The target is the SPOR domain-containing protein from Ligilactobacillus salivarius.

Target sequence: MESVYIVQMTFSGVKNYVVGVFENLEDAEKVATDKMSKVTNDYYWVDGIPGTKFLVENAKEKIQVMLTVKKYLVNNK

Starting nanobody (VHH), numbered sequentially along the chain: QLQLVESGGGLVQAGGSMRLSCAASRNVTDFSYGWHRQAPGKQRELVAKIFVGFPYEADSVKGRFTISRDNTKNTVYLQMNSLKVEDTAVYYCAANNFRRGHYYWGQGTQVTVSS

Computed backbone of the complex, before any changes:
Amino acid sequence: MESVYIVQMTFSGVKNYVVGVFENLEDAEKVATDKMSKVTNDYYWVDGIPGTKFLVENAKEKIQVMLTVKKYLVNNK
Amino acid sequence: QLQLVESGGGLVQAGGSMRLSCAASRNVTDFSYGWHRQAPGKQRELVAKIFVGFPYEADSVKGRFTISRDNTKNTVYLQMNSLKVEDTAVYYCAANNFRRGHYYWGQGTQVTVSS
């Protein structure tokens, strides 16, 4: 069974796009942190729900930018 | 201190629907919220979880149960459709502060599904 990791980026909860598709988690996480670091250097990882890791900005009030890394099974069309 | 109050439980026939509500005493945007259930003689199990608008439903309930959150009411919902006798349990609302690793629990609400 094959799987991939999809990195997505969300702005203000309304704009969402795919950053990339990766074969392993470490590459996905590196790309996610590289992308976030262009926005802020103050962020953290959260295992927010089963199967999805979240990279969120450390905001005092409202999170404006976040990335998700989610595992998908390749065989499911 | 965060307080969670469940409501909406009760008796329902198999195949029916029910909506559980969990009112939180304050709005906390970076918490996850979830529903767990515990049937008699069984371990408490995760049913559904929501974080920053991203939902998760366990495989045993996927397609039948839907978690959602209304930030304006500080309330998390569990819509339960196509209920089965095996869904009978006490349902607990939970919230987790990932920054401090602390869980908050409600008192539970009984859901009973009769055949």
């Amino acid at each position: 069974m094959e799987s991939v990791y999809i990195v997505q980026m969300t702005f203000s909860g309304v704009k969402n796009y795919v950053v990339g598709v990766f074969e392993n988690l470490e590459d996905a996480e590196k790309v996610a942190t590289d992308k976030m670091s262009k926005v802020t250097n103050d962020y953290y990882w959260v295992d927010g729900i089963p199967g999805t890791k979240f990279l969120v900005e450390n905001a005092k009030e409202k999170i404006q930018v976040m990335l998700t890394v989610k595992k998908y099974l390749v065989n499911n069309k | 201190q965060l307080q969670l109050v469940e409501s909406g439980g009760g008796l329902v026939q198999a195949g029916g629907s029910m909506r559980l509500s969990c009112a939180a005493s304050r709005n906390v945007t970076d918490f996850s919220y979830g529903w767990h259930r515990q049937a008699p003689g069984k371990q408490r199990e995760l049913v559904a979880k929501i974080f920053v608008g991203f939902p998760y439903e366990a495989d045993s309930v996927k397609g039948r149960f839907t978690i959602s959150r209304d930030n304006t009411k500080n309330t998390v919902y569990l819509q339960m459709n196509s209920l089965k006798v095996e869904d009978t349990a006490v349902y607990y609302c939970a919230a987790n502060n990932f920054r401090r690793g602390h869980y908050y629990w409600g008192q539970g609400t009984q859901v009973t599904v009769s055949s």

All structures and binding outcomes here are a computer model's predictions, not measurements.

## Design 1: F51W

Binder F51, in CDR2, rests against target V46, G48 and F54. F51W enlarges its ring, and the predicted grip on the target loosens. The variant has no reliable pose to inspect, but tryptophan may be too bulky for this hydrophobic patch. The starting sequence remains the working design.

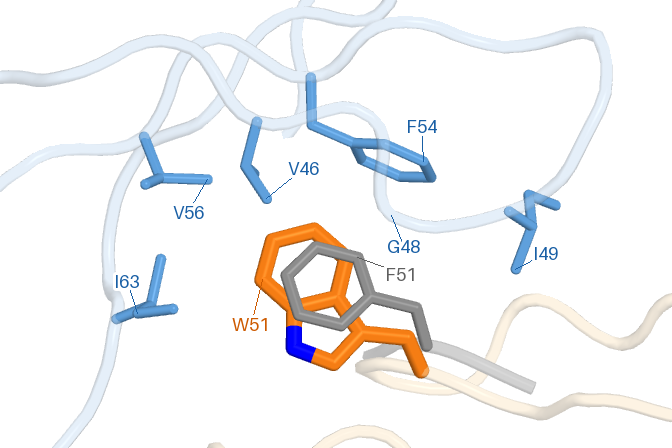
F51W near target V46, G48 and F54, with the old side chain gray, the new one orange and target residues blue. In every panel, a dashed line is a polar contact in that particular model; the text counts only contacts that most of the models share.

## Design 2: F98L+R99T

In CDR3, F98 lies against target V46, D47 and G48, while R99 touches target Y44 and hydrogen-bonds to N58. Predicted binding after F98L+R99T is much weaker, and the pair is dropped. The model cannot place this binder with confidence. Losing the ring, arginine's long polar reach, or both could be responsible.

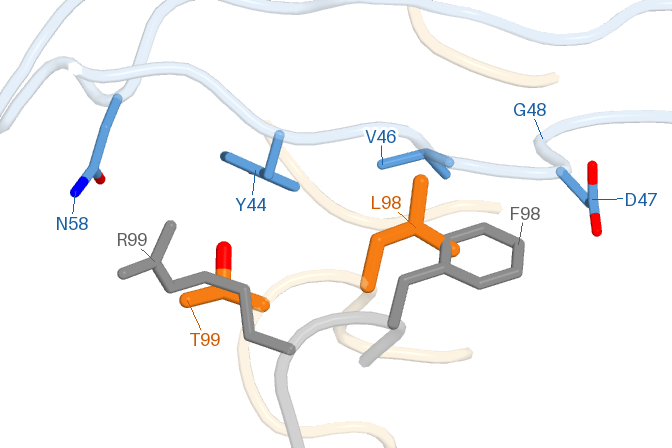
F98L+R99T overlaid on the earlier pose, near target Y44, V46 and N58.

## Design 3: F51L+Y56V

F51L+Y56V replaces two CDR2 rings: F51, on target V46, G48 and F54, and Y56, on target I49 and P50. Relative to the working design, modelled binding deteriorates sharply. No dependable pose emerges, and neither edit is kept. Both replacements are hydrophobic, which suggests that size or shape also matters at one or both sites.

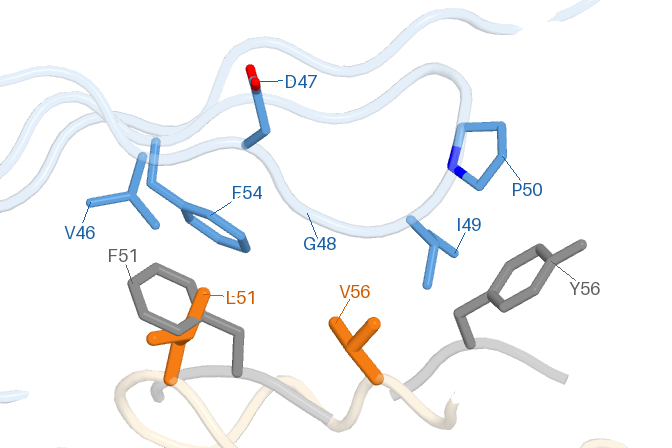
F51L+Y56V near target V46, I49, P50 and F54.

## Design 4: S32I+V52F+F54Y+F98T

Binder S32, in CDR1, only grazes target G48. In CDR2, V52 touches target F54 and M66, and the binder's own F54 touches both of those and T68. Binder F98 covers target V46, D47 and G48. The S32I+V52F+F54Y+F98T mutant should bind more avidly than the working design, and takes its place.

I32 now sits against target G48, F52 against target I63 and M66, and Y54 against target T52, F54 and T68. T98 keeps target V46 and hydrogen-bonds to Y44. Among the unedited binder residues, K49 gains a hydrogen bond to the target G48 backbone, F51 shifts from target G48 to I49, Y56 leaves target I49, and framework L46 leaves target P50. Fuller hydrophobic packing and new hydrogen bonds plausibly explain the gain, though no single edit can be credited.

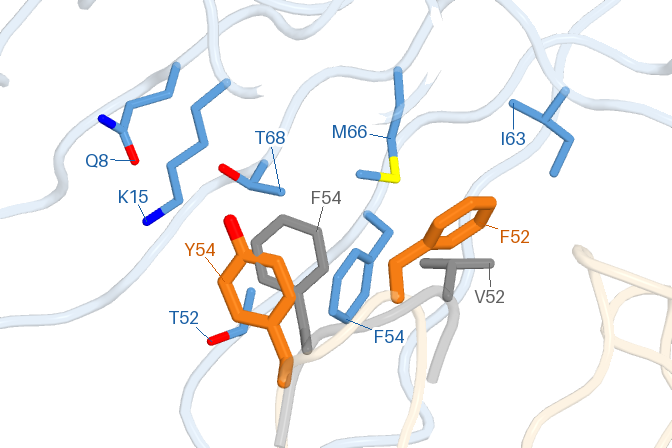
F54Y and V52F near target T52, F54, I63, M66 and T68.

## Design 5: Y56D

Y56D puts a short, acidic side chain where the binder's tyrosine lies on target P50. In silico, affinity falls far below that of the working design, which is retained. The variant's placement is uncertain. Aromatic rings stack well on proline, and aspartate probably gives up that contact while bringing charge to a nonpolar surface.

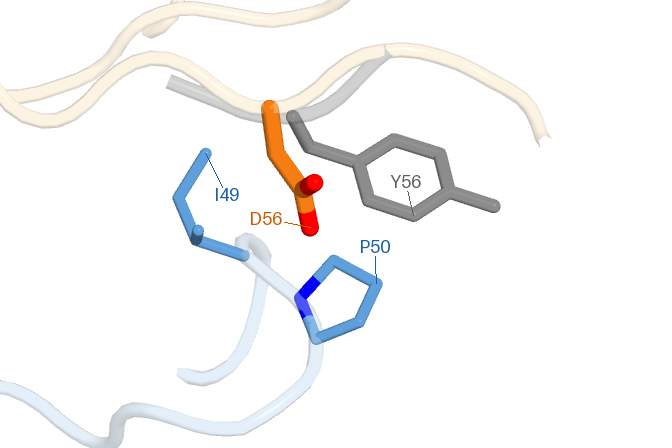
Y56D overlaid on the earlier pose, beside target I49 and P50.

## Design 6: I32F+K49L+Y54W+R99H

Binder I32 touches target G48, and K49 hydrogen-bonds to that glycine's backbone while leaning on target I49. Y54 covers target T52, F54 and T68, and R99 hydrogen-bonds to target N58 and the A59 backbone. The short version for I32F+K49L+Y54W+R99H: likely much worse binding, so none is kept. Without a trustworthy pose, the cause stays open. Leucine cannot make lysine's hydrogen bond, histidine lacks arginine's reach, and the larger rings may crowd the interface.

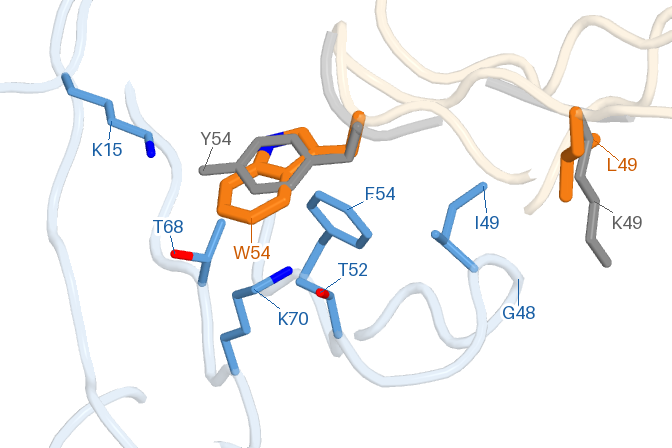
Y54W and K49L overlaid on the earlier pose, near target G48, I49, T52, F54 and T68.

## Design 7: I32V+I50L+F51L+Y56F

Binder I32 meets target G48, I50 in CDR2 brushes target I49, F51 contacts target V46, I49 and F54, and Y56 lies on target P50. The binder is altered by I32V+I50L+F51L+Y56F, and its computed grip loosens greatly. The model settles on no clear pose, and the set is discarded. F51L also appears in design 3, making it a suspect, but it is never tested alone.

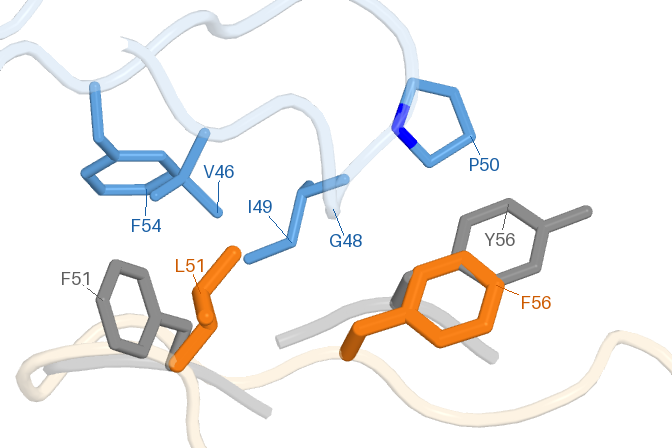
F51L and Y56F near target V46, I49, P50 and F54.

## Design 8: Y54K

Binder Y54 spans the target strand residues T52, F54 and T68. Binding after Y54K is predicted to be far weaker, so tyrosine stays. The new contacts are uncertain, but a flexible, charged lysine is probably a poor substitute for a flat ring on this uncharged patch.

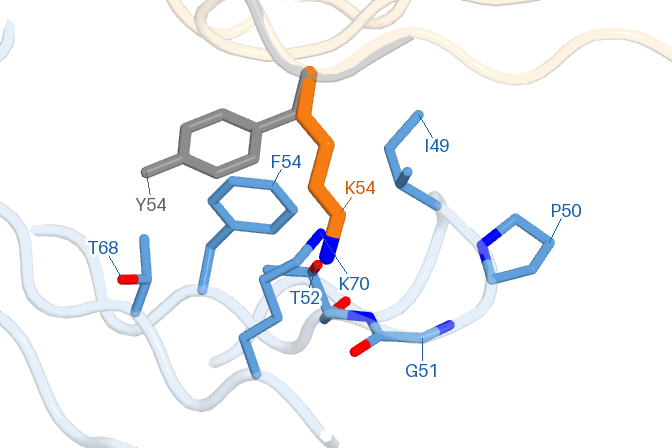
Y54K overlaid on the earlier pose, near target T52, F54 and T68.

## Design 9: Y54P

Y54P replaces the same tyrosine, on target T52, F54 and T68, with proline. Relative to the working design, expected binding deteriorates severely, and the edit is dropped. No convincing pose is found. Proline offers little of tyrosine's surface and restricts the backbone, so it may both remove packing and distort CDR2.

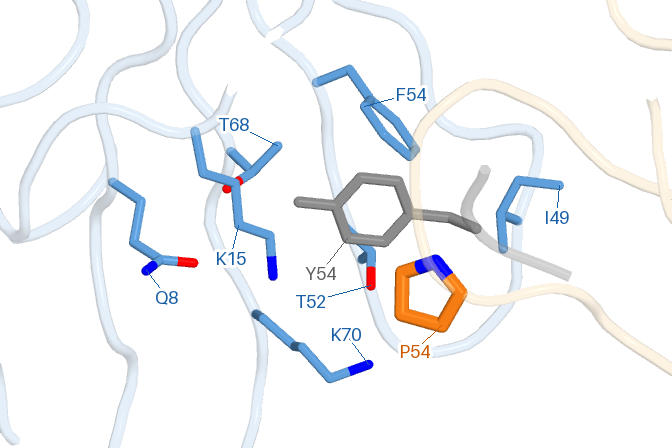
Y54P overlaid on the earlier pose, beside target T52, F54 and T68.

## Design 10: F51Y

F51Y adds a hydroxyl to the binder ring that contacts target V46, I49 and F54. The mutant should bind about as well as the working design. Y51 touches the same residues, suggesting that the ring does the work and the hydroxyl is merely tolerated. F51 is retained.

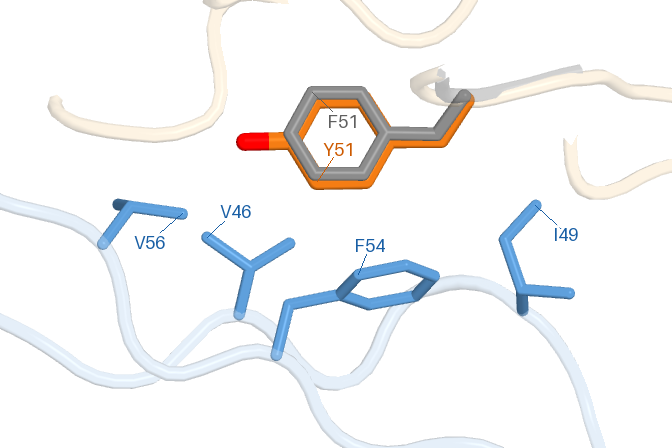
F51Y among target V46, I49, F54 and V56.

## Design 11: T29D

Binder T29, in CDR1, makes only glancing contact with the target loop at E61, K62 and I63. In silico, the T29D variant's affinity improves, and it becomes the working design. D29 settles against target K62 and I63 and hydrogen-bonds to the I63 backbone. That bond likely helps anchor CDR1, and the nearby lysine may favor a negative charge, although no salt bridge is seen.

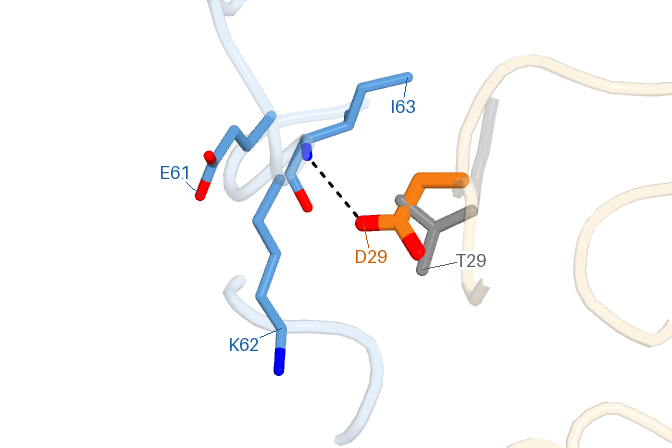
T29D beside target E61, K62 and I63.

## Design 12: Y56M

Y56M exchanges the binder ring on target P50 for a flexible hydrophobic chain. In short, binding is likely worse, and Y56 stays. Methionine still reaches P50, so contact alone seems insufficient. Together with Y56D, this suggests that a nonpolar chain partly fills the role, while a flat ring fits the proline better.

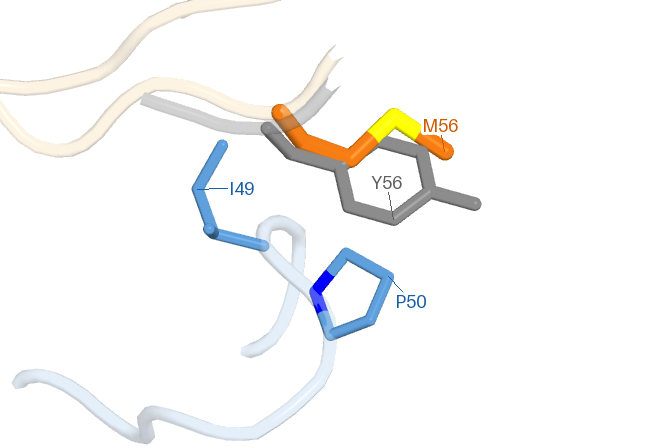
Y56M beside target I49 and P50.

## Design 13: F51V+R99L

Binder F51 now contacts target V46, I49, F54 and V56. R99 leans on target Y44 and hydrogen-bonds to N58 and the A59 backbone. With F51V+R99L, the binder's predicted grip is much looser, and the pair is set aside. The pose is unresolved. Valine may underfill the hydrophobic patch, and leucine's side chain cannot form hydrogen bonds; either could account for the loss.

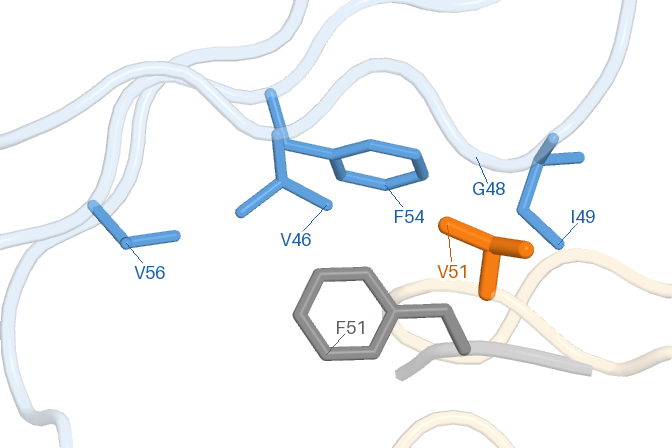
F51V overlaid on the earlier pose, among target V46, I49, F54 and V56.

## Design 14: F31Y

Binder F31, in CDR1, has no consistent contact with the target. Computed binding after F31Y is stronger, and the edit joins the working design. Y31 makes no lasting contact either, so the contacts do not explain the gain. An effect on the loop's own shape is possible.

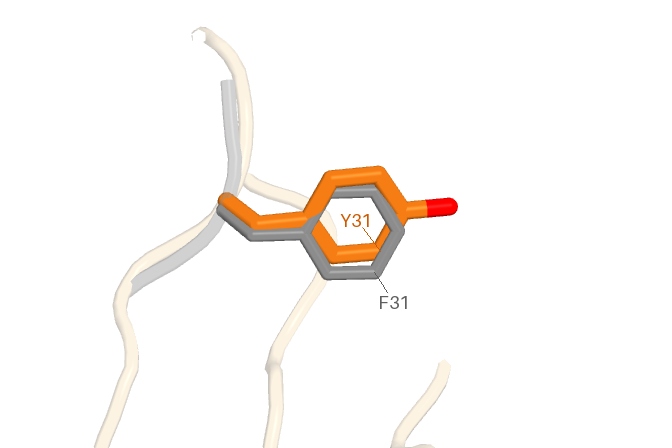
F31Y, with no target residue close enough to draw.

## Design 15: H102E

H102E places an acid at a CDR3 position that does not steadily touch the target. Relative to the working design, predicted binding is essentially unchanged, and H102 is kept. E102 also stays off the interface. A salt bridge appears elsewhere, between binder R26 and target E61, without evident net benefit.

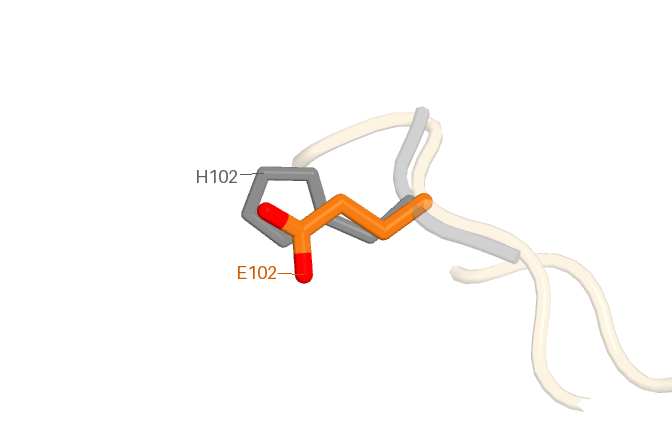
H102E, with no target residue near enough to show.

## Design 16: V28A+D29G+F51W+Y54F

In CDR1, V28 touches target E61, while D29 hydrogen-bonds to the target backbone at E61 and I63 and rests on K62 and I63. F51 covers target V46, I49, F54 and V56, and Y54 covers target T52, F54 and T68. The V28A+D29G+F51W+Y54F mutant should bind far less avidly than the working design, and is not carried forward. It cannot be positioned reliably. F51W is unfavorable alone in design 1, and trimming the CDR1 side chains may add to that cost.

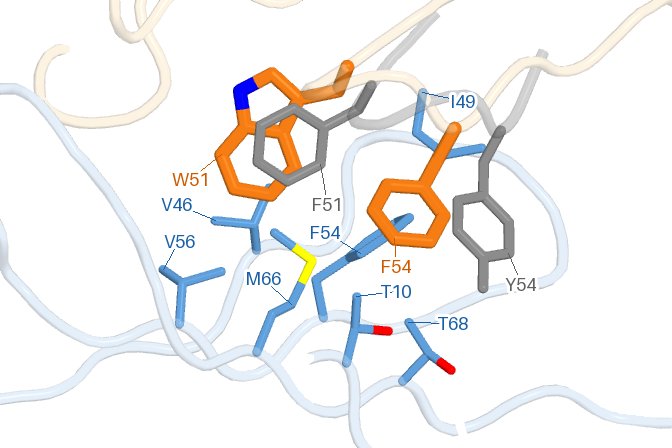
F51W and Y54F near target V46, I49, F54, V56 and T68.

## Design 17: D30R+R100T

Binder D30, in CDR1, skims target Y44, A59, K60, E61 and I63, while R100, in CDR3, has no stable contact. In silico, the D30R+R100T variant's affinity improves over the working design, and both edits are adopted.

R30 lies along target K60 and hydrogen-bonds to the A59 and K60 backbone, while T100 remains unengaged. Target E61 gains a salt bridge with binder R26 and packing from D29. Arginine can donate hydrogen bonds to backbone carbonyls, and removing an acid near E61 may ease repulsion. The contacts point toward D30R, but the two edits are not tested separately.

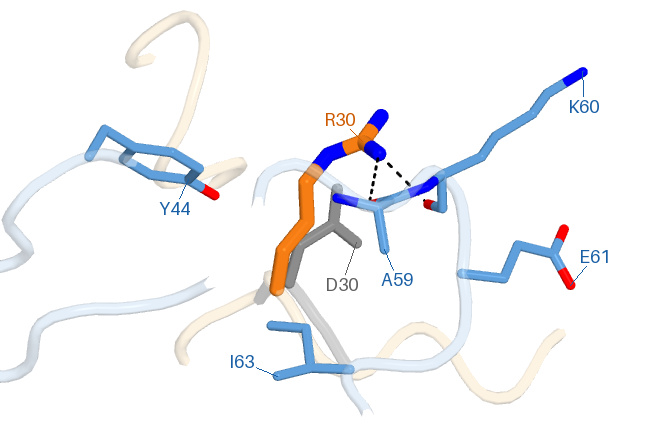
D30R near target Y44, A59, K60, E61 and I63.

## Design 18: N27F+D29A+F52S+Y54F

In CDR1, N27 lightly touches target E61 and K62, and D29 lies along target E61 to I63, hydrogen-bonding to the backbone at both ends. F52 contacts target I63 and M66, and Y54 contacts target T52, F54 and T68. The short version for N27F+D29A+F52S+Y54F: likely far worse binding, so the working design stands.

F27 finds no steady partner. A29 keeps the main-chain hydrogen bond with target E61 and still touches I63, but loses the I63 hydrogen bond and the packing on E61 and K62. S52 retains only target M66, whereas binder F54 keeps the tyrosine's contacts. The losses around target I63 are a plausible cause, though the edits' effects cannot be separated.

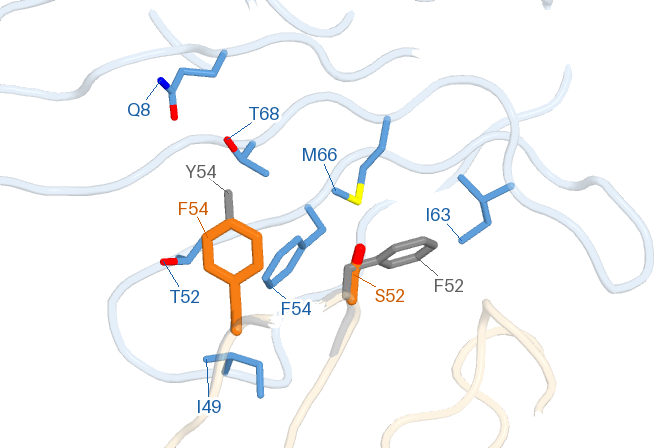
Y54F and F52S near target T52, F54, I63, M66 and T68.

## The final design

The best overall is design 17, which carries T29D+D30R+F31Y+S32I+V52F+F54Y+F98T+R100T. It is predicted to bind far better than the starting nanobody, with a confidently modelled interface.

Final sequence: QLQLVESGGGLVQAGGSMRLSCAASRNVDRYIYGWHRQAPGKQRELVAKIFFGYPYEADSVKGRFTISRDNTKNTVYLQMNSLKVEDTAVYYCAANNTRTGHYYWGQGTQVTVSS

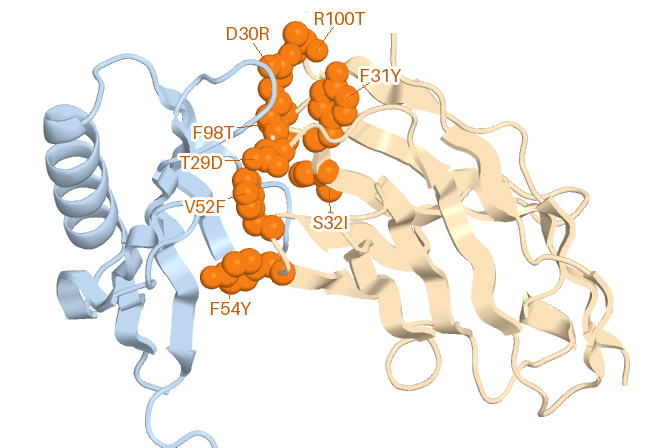
The whole final complex, with the target pale blue, the binder pale orange and side chains that differ from the start as orange spheres.

## What this target wants

The predictions favor an aromatic CDR2 spread over the target's strands and adjoining loops. Binder position 51 suits phenylalanine or tyrosine against target V46, I49, F54 and V56. Y54 covers target T52, F54 and T68, and Y56 lies on target P50. F52 bridges target I63 and M66, although its support comes only from combined edits.

Around this core, they favor hydrogen bonds to the target's backbone: from binder D29 to E61 and I63, R30 to A59 and K60, and K49 to G48. Of these, only D29 is tested alone. Binder R26 pairs with target E61, I32 covers target G48, T98 hydrogen-bonds to target Y44, and R99 rests on target Y44 and N58. Tyrosine is also preferred at binder position 31, for reasons the contacts do not reveal.

In the binder, the predictions argue against tryptophan at 51, lysine or proline at 54, and aspartate or, less severely, methionine at 56. Every combination that shrinks F51 or replaces R99 is also predicted to bind far worse, so both residues are best kept, even though those edits are never isolated.